# Minibinder design review: a HicB family antitoxin

The target was the toxin-antitoxin system HicB family antitoxin from Eubacteriales.

Target sequence: MKNSDLLHYKGYTARPEYSVEDRVFYGTILGIDDMVDFQSESAKDLEEQFHKAVDDYLKFCAEIGKEPQKKYSGLFNVRIPPELHRELSLLAQAEGISLNKAVEQAIRTMVQS

Starting binder: MSSKEIIEKLEEIIKKARREIMLLNALPGSYDEEKSNEIAKKAYDEIAKILKENGKDKKEEIKKVIKKFYNAPGTPQNLRRALHRLKKLLE

Here is the predicted structure of the unmutated complex.
């Protein structure tokens, strides 16, 4: 999933898609359990509909006293000593896994303690 | 009832059903599929009644749309999709 293919507004993200069956452009807000979607017959208007859907969602949450859900993408930046970066990379290579998988395993160990 | 008035009534029914489903599932946890389906089916029953009262229930394309979504998961997305398809057929 490429970041340049996504719509962003007020900290929410959606991927624009086209439905051949329904003949509309549409999207759903990513990374939350609440089902928030939008559509448009025109690609030009789709982002406006996304903004309205987010605003409506926030208004709905406020009306019922619900905390709006926040996206946890699993994407974040870290800065670590270069030697630790090298050592983890070499360990991942030796185990036949990606560096990302090695980081995930390390984090899983930390949070499962 | 004019086509515009029919469409406005369908929009109201779907808007209400979508918000009811969102409210039903507002708390974190598993989605209540059974009750969400019941809400959606009630909305489609109301829509079918309006279409029958206005002589629109005999078009094959309309019957196919209602049958398709009546048997689909009762989600806000599917309610939106159903409304869109019905509006195009009524225009």
């Amino acid at each position: 999933m490429k970041n340049s293919d996504l719509l962003h507004y007020k900290g929410y993200t959606a991927r624009p898609e086209y439905s051949v069956e329904d003949r509309v452009f549409y999207g759903t807000i990513l990374g939350i359990d609440d089902m928030v979607d939008f559509q448009s017959e025109s690609a030009k208007d789709l982002e406006e509909q996304f903004h309205k859907a987010v605003d409506d969602y926030l208004k709905f949450c406020a009306e019922i006293g619900k905390e709006p859900q926040k996206k946890y993408s699993g994407l974040f930046n870290v800065r670590i000593p270069p030697e630790l970066h090298r050592e983890l990379s070499l360990l991942a290579q030796a185990e036949g896994i990606s560096l990302n998988k090695a980081v995930e395993q390390a984090i899983r160990t930390m949070v499962q303690s | 009832m004019s086509s515009k008035e029919i469409i406005e009534k369908l929009e109201e029914i779907i808007k209400k059903a979508r918000r009811e489903i969102m409210l039903l599932n507002a708390l974190p946890g598993s989605y209540d599929e059974e009750k969400s389906n019941e809400i959606a089916k009630k909305a489609y029953d109301e829509i079918a009644k309006i279409l029958k009262e206005n002589g629109k229930d005999k078009k094959e394309e309309i019957k196919k749309v209602i049958k398709k979504f009546y048997n689909a998961p009762g989600t806000p997305q599917n309610l939106r999709r159903a409304l869109h398809r019905l509006k195009k057929l009524l225009e």

All structures and binding outcomes here were computed, and none was checked by experiment.

## Round 1

The binder took L to T at position 23 (helix 1), K to N at position 68 (helix 3) and R to Y at position 85 (helix 4), and was predicted to bind worse. No reliable pose emerged. Previously, L23 had rested on target I64, while K68 and R85 paired with the target's acidic E21/D22 loop, so lost packing and lost charge were both plausible causes.

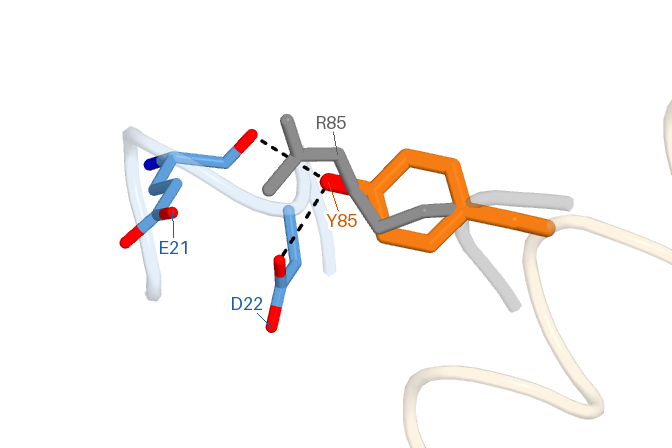
R to Y at position 85 near target E21 and D22, with the old side chain gray, the new one orange and target residues blue. In every panel, a dashed line is a polar contact in that particular model; the description keeps to bonds found in a majority of the models.

## Round 2

With R to F at position 19 (helix 1) and K to E at positions 68 and 88 (helices 3 and 4), predicted affinity was far lower. The original residues had formed salt bridges with target E63, E21 and E41, respectively. The variant could not be placed with confidence, but the new glutamates probably turned attraction into repulsion.

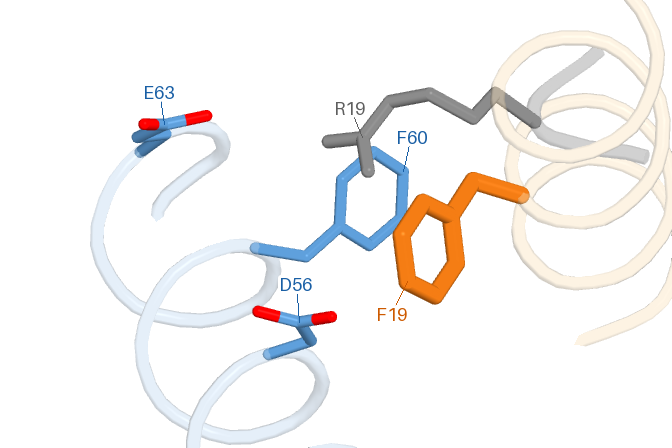
R to F at position 19, with target D56, F60 and E63.

## Round 3

Mutating K to R at position 68 and H to Q at position 84 (helix 4) had a negative predicted effect. R68 kept the salt bridge to target E21. Q84 still reached target V24, Q39 and E41, but lacked the histidine's hydrogen bond to the D22 backbone, perhaps the costlier change.

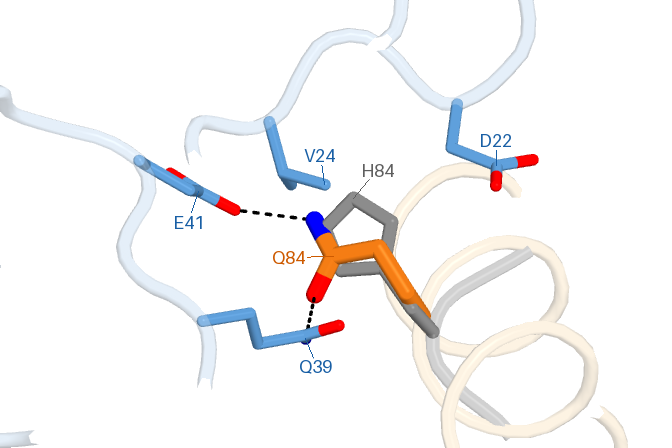
H to Q at position 84, with target D22, V24, Q39 and E41.

## Round 4

M to R at position 22 (helix 1) and R to K at position 85 left predicted affinity about the same. R22 lay against target F60 as methionine had, presumably through its aliphatic stem. K85 held the salt bridge to target D22 and exchanged the one to E21 for a backbone hydrogen bond. Neither mutation was kept.

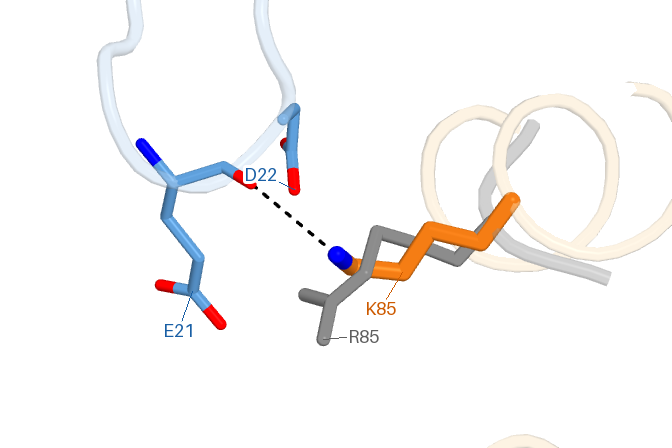
R to K at position 85, with target E21 and D22.

## Round 5

Y to K at position 31 (a loop), with R to Y at position 80 and R to Q at position 81 (both helix 4), made binding far less likely, by the model. The pose was uncertain. Y31 had touched target M35, R80 had engaged D37 and Q39, and R81 had paired with E21 and D22. Removing arginines from this acidic surface was the likeliest problem.

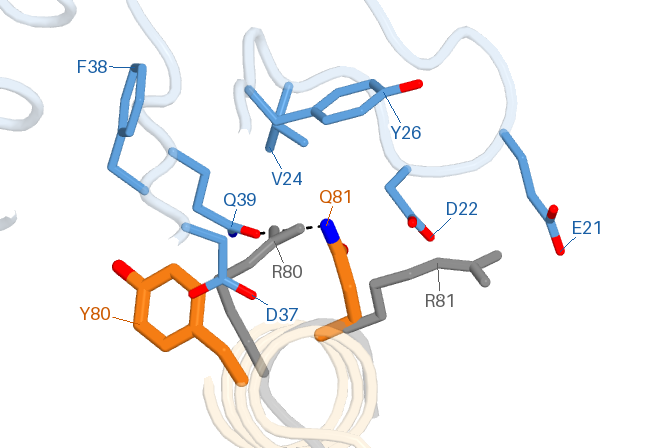
R to Y at position 80 and R to Q at position 81, with target E21, D22, D37 and Q39.

## Round 6

This round combined M to R at position 22, Y to K at position 31 and R to K at position 85, and the predicted effect was neutral. R22 and K85 behaved as in round 4. K31 only grazed target D33, and binder positions 31 and 75 both left target M35, suggesting that their packing was dispensable.

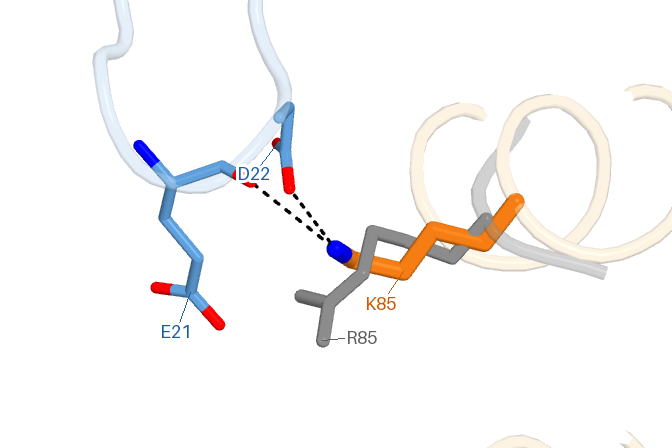
R to K at position 85, beside target E21 and D22.

## Round 7

After R to V at position 19 and R to N at position 80, the binder was predicted to bind much more weakly. There was no trustworthy pose, but neither short, neutral residue could have replaced the salt bridges to target E63 and D37. The starting design remained the current lead.

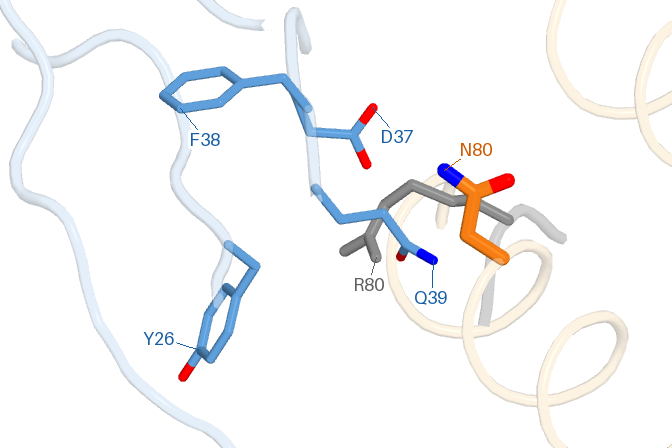
R to N at position 80, with target Y26, D37, F38 and Q39.

## Round 8

G to A at loop positions 55 and 74, plus Q to M at position 77 (helix 4), gave higher predicted affinity. M77 stayed against target D37 and also reached Y26, an aromatic strand residue suited to a flexible, nonpolar partner. The alanines made no lasting target contact, though they may have stiffened their loops. This variant became the current lead.

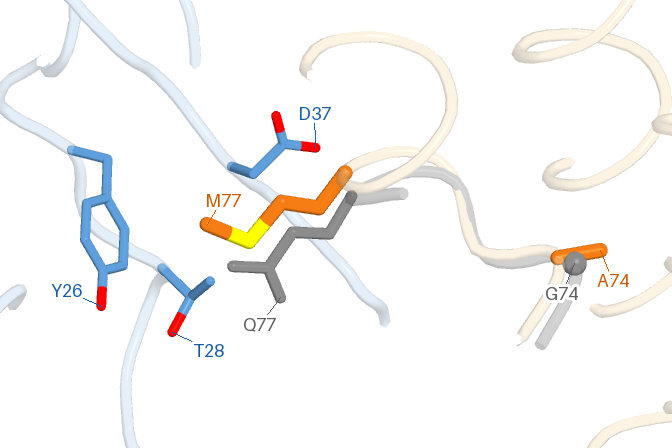
Q to M at position 77 and G to A at position 74, with target Y26, T28 and D37.

## Round 9

The mutations were R to W at position 18 (helix 1), Y to R at position 31 and M to K at position 77, and the predicted effect was strongly negative. The model found no dependable pose. Tryptophan could not reproduce R18's salt bridge to target D37, and lysine may have fitted poorly where M77 had met target Y26.

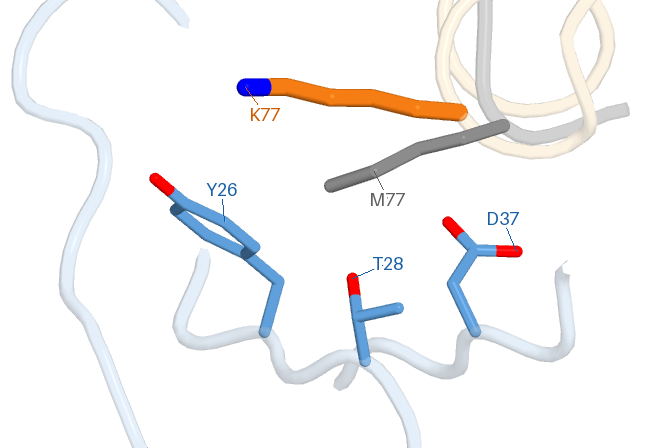
M to K at position 77, with target Y26, T28 and D37.

## Round 10

A variant with S to K at position 3 (helix 1), R to Y at position 19 and N to S at position 37 (helix 2) was predicted to bind more tightly. Y19 gave up the salt bridge to target E63 but stayed on F60, suggesting that an aromatic ring suited this target helix. K3 and S37 had no stable target contacts, though indirect effects were possible. All three entered the current lead.

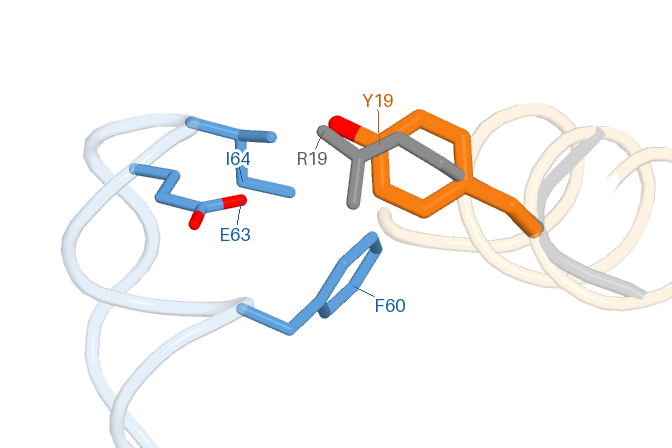
R to Y at position 19, with target F60, E63 and I64.

## Round 11

E to K at position 8 and I to L at position 21 (both helix 1), with Y to R at position 70 (helix 3), lowered predicted affinity. None steadily touched the target before or after. Target M35 lost binder Y31 and T75 and gained N25, hinting at a shifted fit, but the contacts gave no clear explanation.

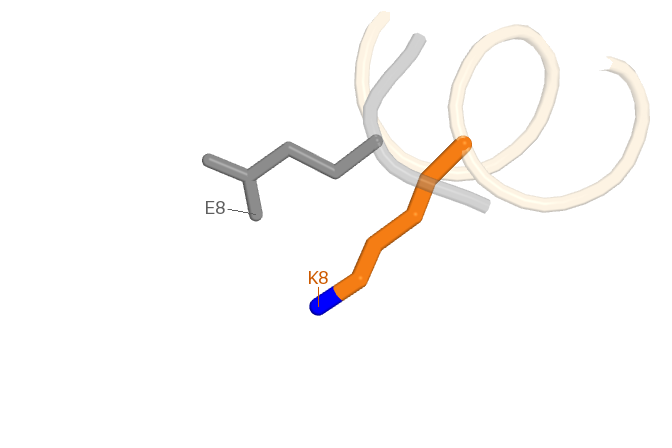
E to K at position 8, with no target residue near enough to draw.

## Round 12

With P to K at position 28 (helix 1) and F to Q at position 69 (helix 3), the design was predicted to bind better. Neither site engaged the target consistently. Elsewhere, binder N25, A26 and R81 gained packing against target M35, K66 and D22, respectively, while A26 lost its backbone hydrogen bond and R81 and R85 their salt bridges to target E21. The benefit was probably indirect, and this became the current lead.

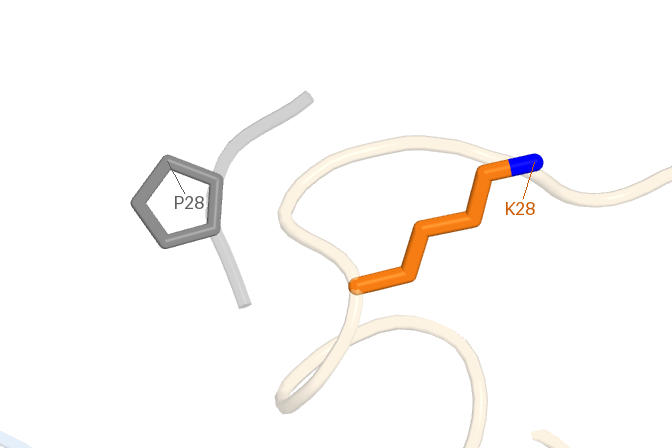
P to K at position 28, with the old binder laid onto the new pose and no target residue near enough to draw.

## Round 13

Helix 1 received Y to P at position 19 and L to Y at position 27, and predicted affinity fell sharply. P19 scarcely reached target F60, binder A26 also left that ring, and Y27 lost leucine's faint contact with target I64. Besides removing aromatic packing, proline may have distorted the helix.

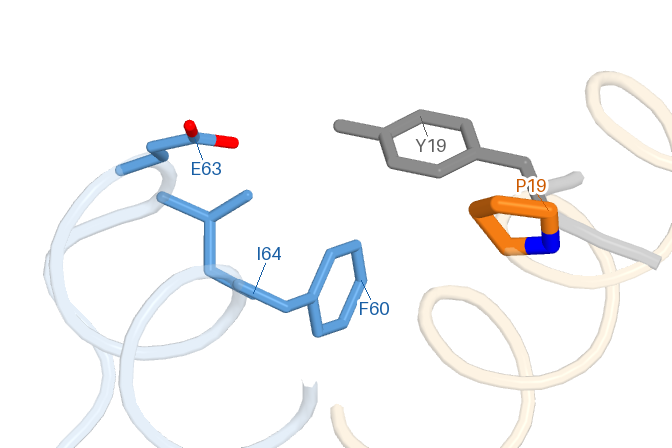
Y to P at position 19, with target F60, E63 and I64.

## Round 14

In helix 4, M to F at position 77, R to Y at position 80 and K to R at position 88 had a large negative predicted effect. F77 retained target Y26 and D37 but lost T28. Y80 merely brushed target D37 and Q39, forfeiting the salt bridge and backbone hydrogen bond to D37. R88 left target E41 for the E21 backbone and lay near the target's like-charged R23. Any of these could have contributed.

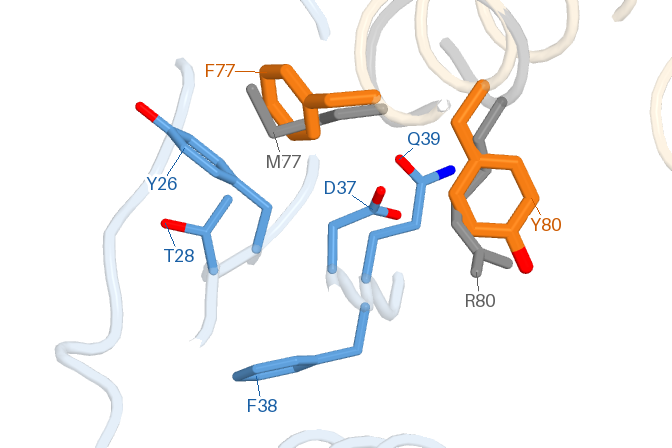
M to F at position 77 and R to Y at position 80, with target Y26, T28, D37 and Q39.

## Round 15

N to D at position 25 (helix 1) and R to E at positions 80 and 81 left the design far less likely to bind, by the model. Its placement was unreliable. N25 had rested on target M35, and the arginines had paired with target D37 and D22, which would be expected to repel glutamates.

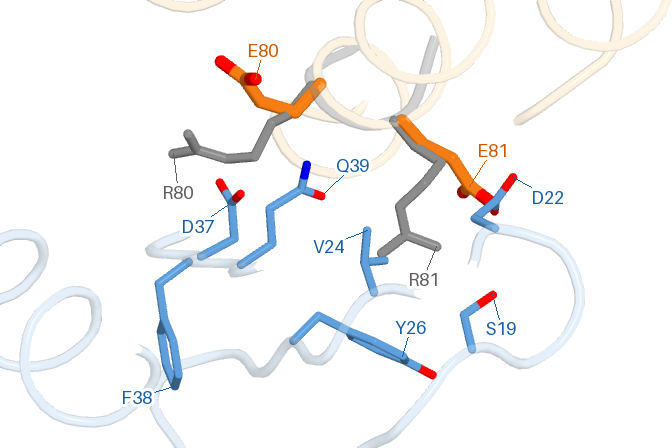
R to E at positions 80 and 81, with the variant laid onto the earlier design's pose beside target D22, V24, D37 and Q39.

## Round 16

Carrying R to K at position 18 and S to D at position 37, the binder was predicted to bind far worse. The shorter K18 hardly reached target D37, losing the salt bridge, and binder R81 came away from target D22. Arginine's reach seemed to matter beyond its charge. The binder's new aspartate made no steady contact, but added negative charge could also have hurt.

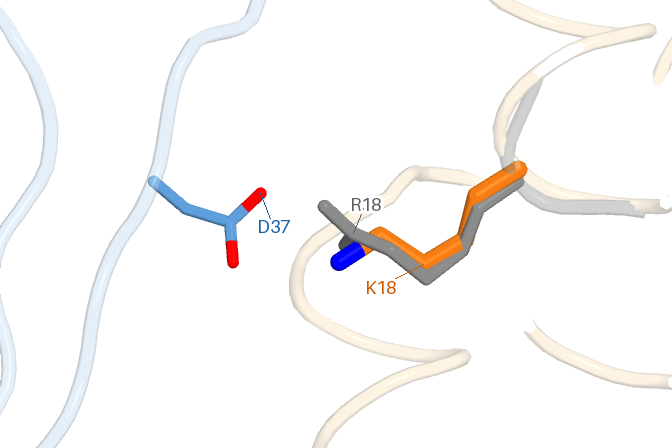
R to K at position 18, with target D37.

## Round 17

K to N at position 58 (a loop) and M to R at position 77 left predicted binding essentially unchanged. Position 58 stayed out of the interface. R77 kept target Y26, lost T28, and added a salt bridge to D37 and a hydrogen bond to Q39. Binder R81 meanwhile lost its hold on target V24 and Q39, so gains and losses may have cancelled. The current lead stood.

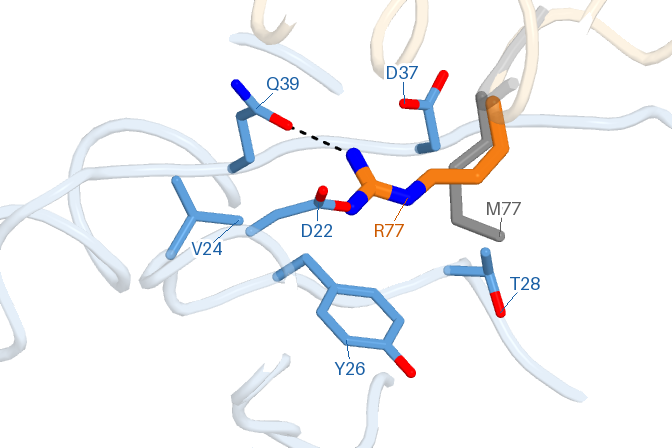
M to R at position 77, with target Y26, T28, D37 and Q39.

## Round 18

Changing R to K at positions 81 and 85 gave lower predicted affinity. K85 still paired with target D22, but K81 abandoned D22, V24 and Q39 for Y26. Binder K68 and K88 also lost their salt bridges. Since K85 had been tolerated in rounds 4 and 6, position 81 was the likelier cause.

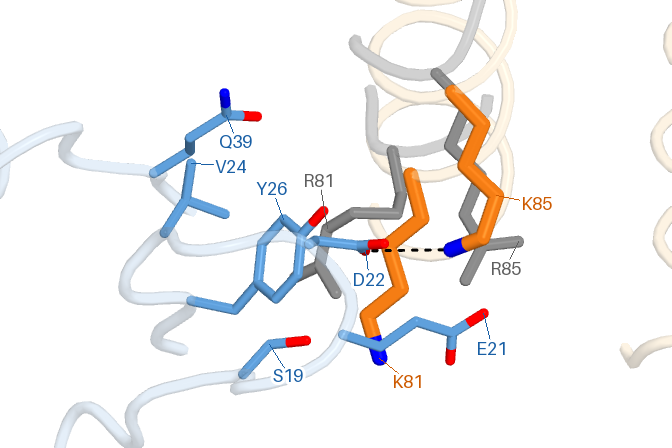
R to K at positions 81 and 85, with target D22, V24, Y26 and Q39.

## Round 19

Y to R at position 19, M to R at position 22 and R to K at position 85 produced a variant predicted to bind more weakly. R22 kept target F60 and paired with D56, and K85 bridged E21 and D22. However, R19 made no lasting contact, and binder R81 slipped from target V24 and Q39. The other two mutations had been neutral together in round 4, so losing Y19 was the probable cost.

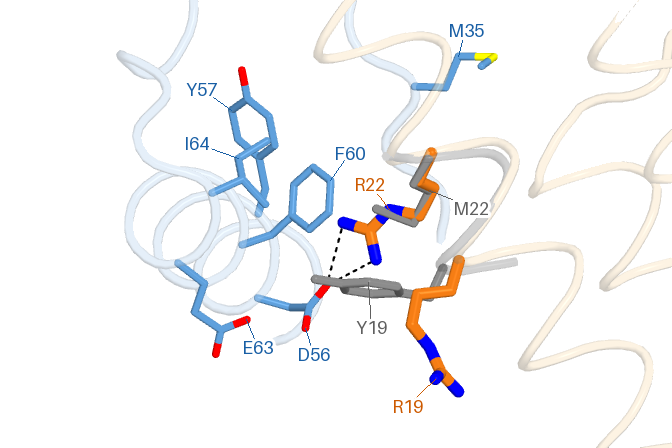
Y to R at position 19 and M to R at position 22, with target D56, F60 and E63.

## The best design and what the predictions favored

The round 12 design was the best overall and was predicted to bind far better than the start. It carried the mutations from rounds 8, 10 and 12.

Final binder: MSKKEIIEKLEEIIKKARYEIMLLNALKGSYDEEKSSEIAKKAYDEIAKILKENAKDKKEEIKKVIKKQYNAPATPMNLRRALHRLKKLLE

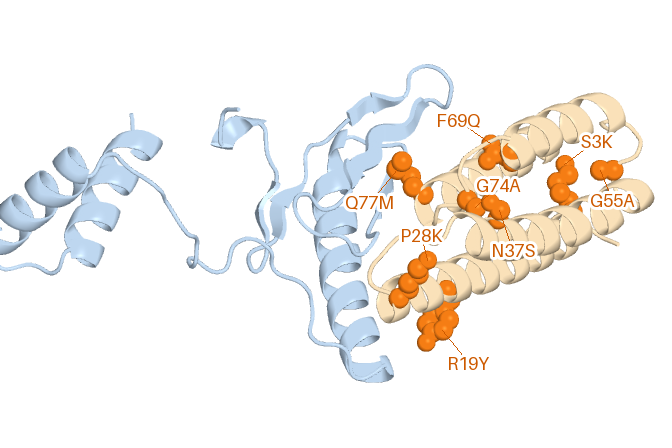
The final complex, with the target pale blue, the binder pale orange and side chains that differ from the start as orange spheres.

The predictions favored arginines facing the target's acids: binder R18 and R80 at target D37, and R81 at D22. Every variant replacing one fared worse, even with lysine at 18 or 81, although no mutation was tested alone. Position 85 accepted either arginine or lysine. Binder H84 bonded to the target D22 backbone, while K68 and K88 paired with target E21 and E41, and variants changing these also lost predicted affinity.

Alongside these charges, the predictions favored nonpolar packing: an aromatic Y19 and a long side chain at 22 against target F60, and M77 across target Y26, T28 and D37. Arginine was tolerated at 22 and 77. Binder L23 covered target I64, while N25, Y31, T75 and P76 gathered around target M35, where Y31 appeared replaceable.

The changes to avoid, by the model, were acids at binder positions 68, 80, 81 and 88, proline at 19, and shorter or uncharged substitutes for the arginines at 18, 80 and 81.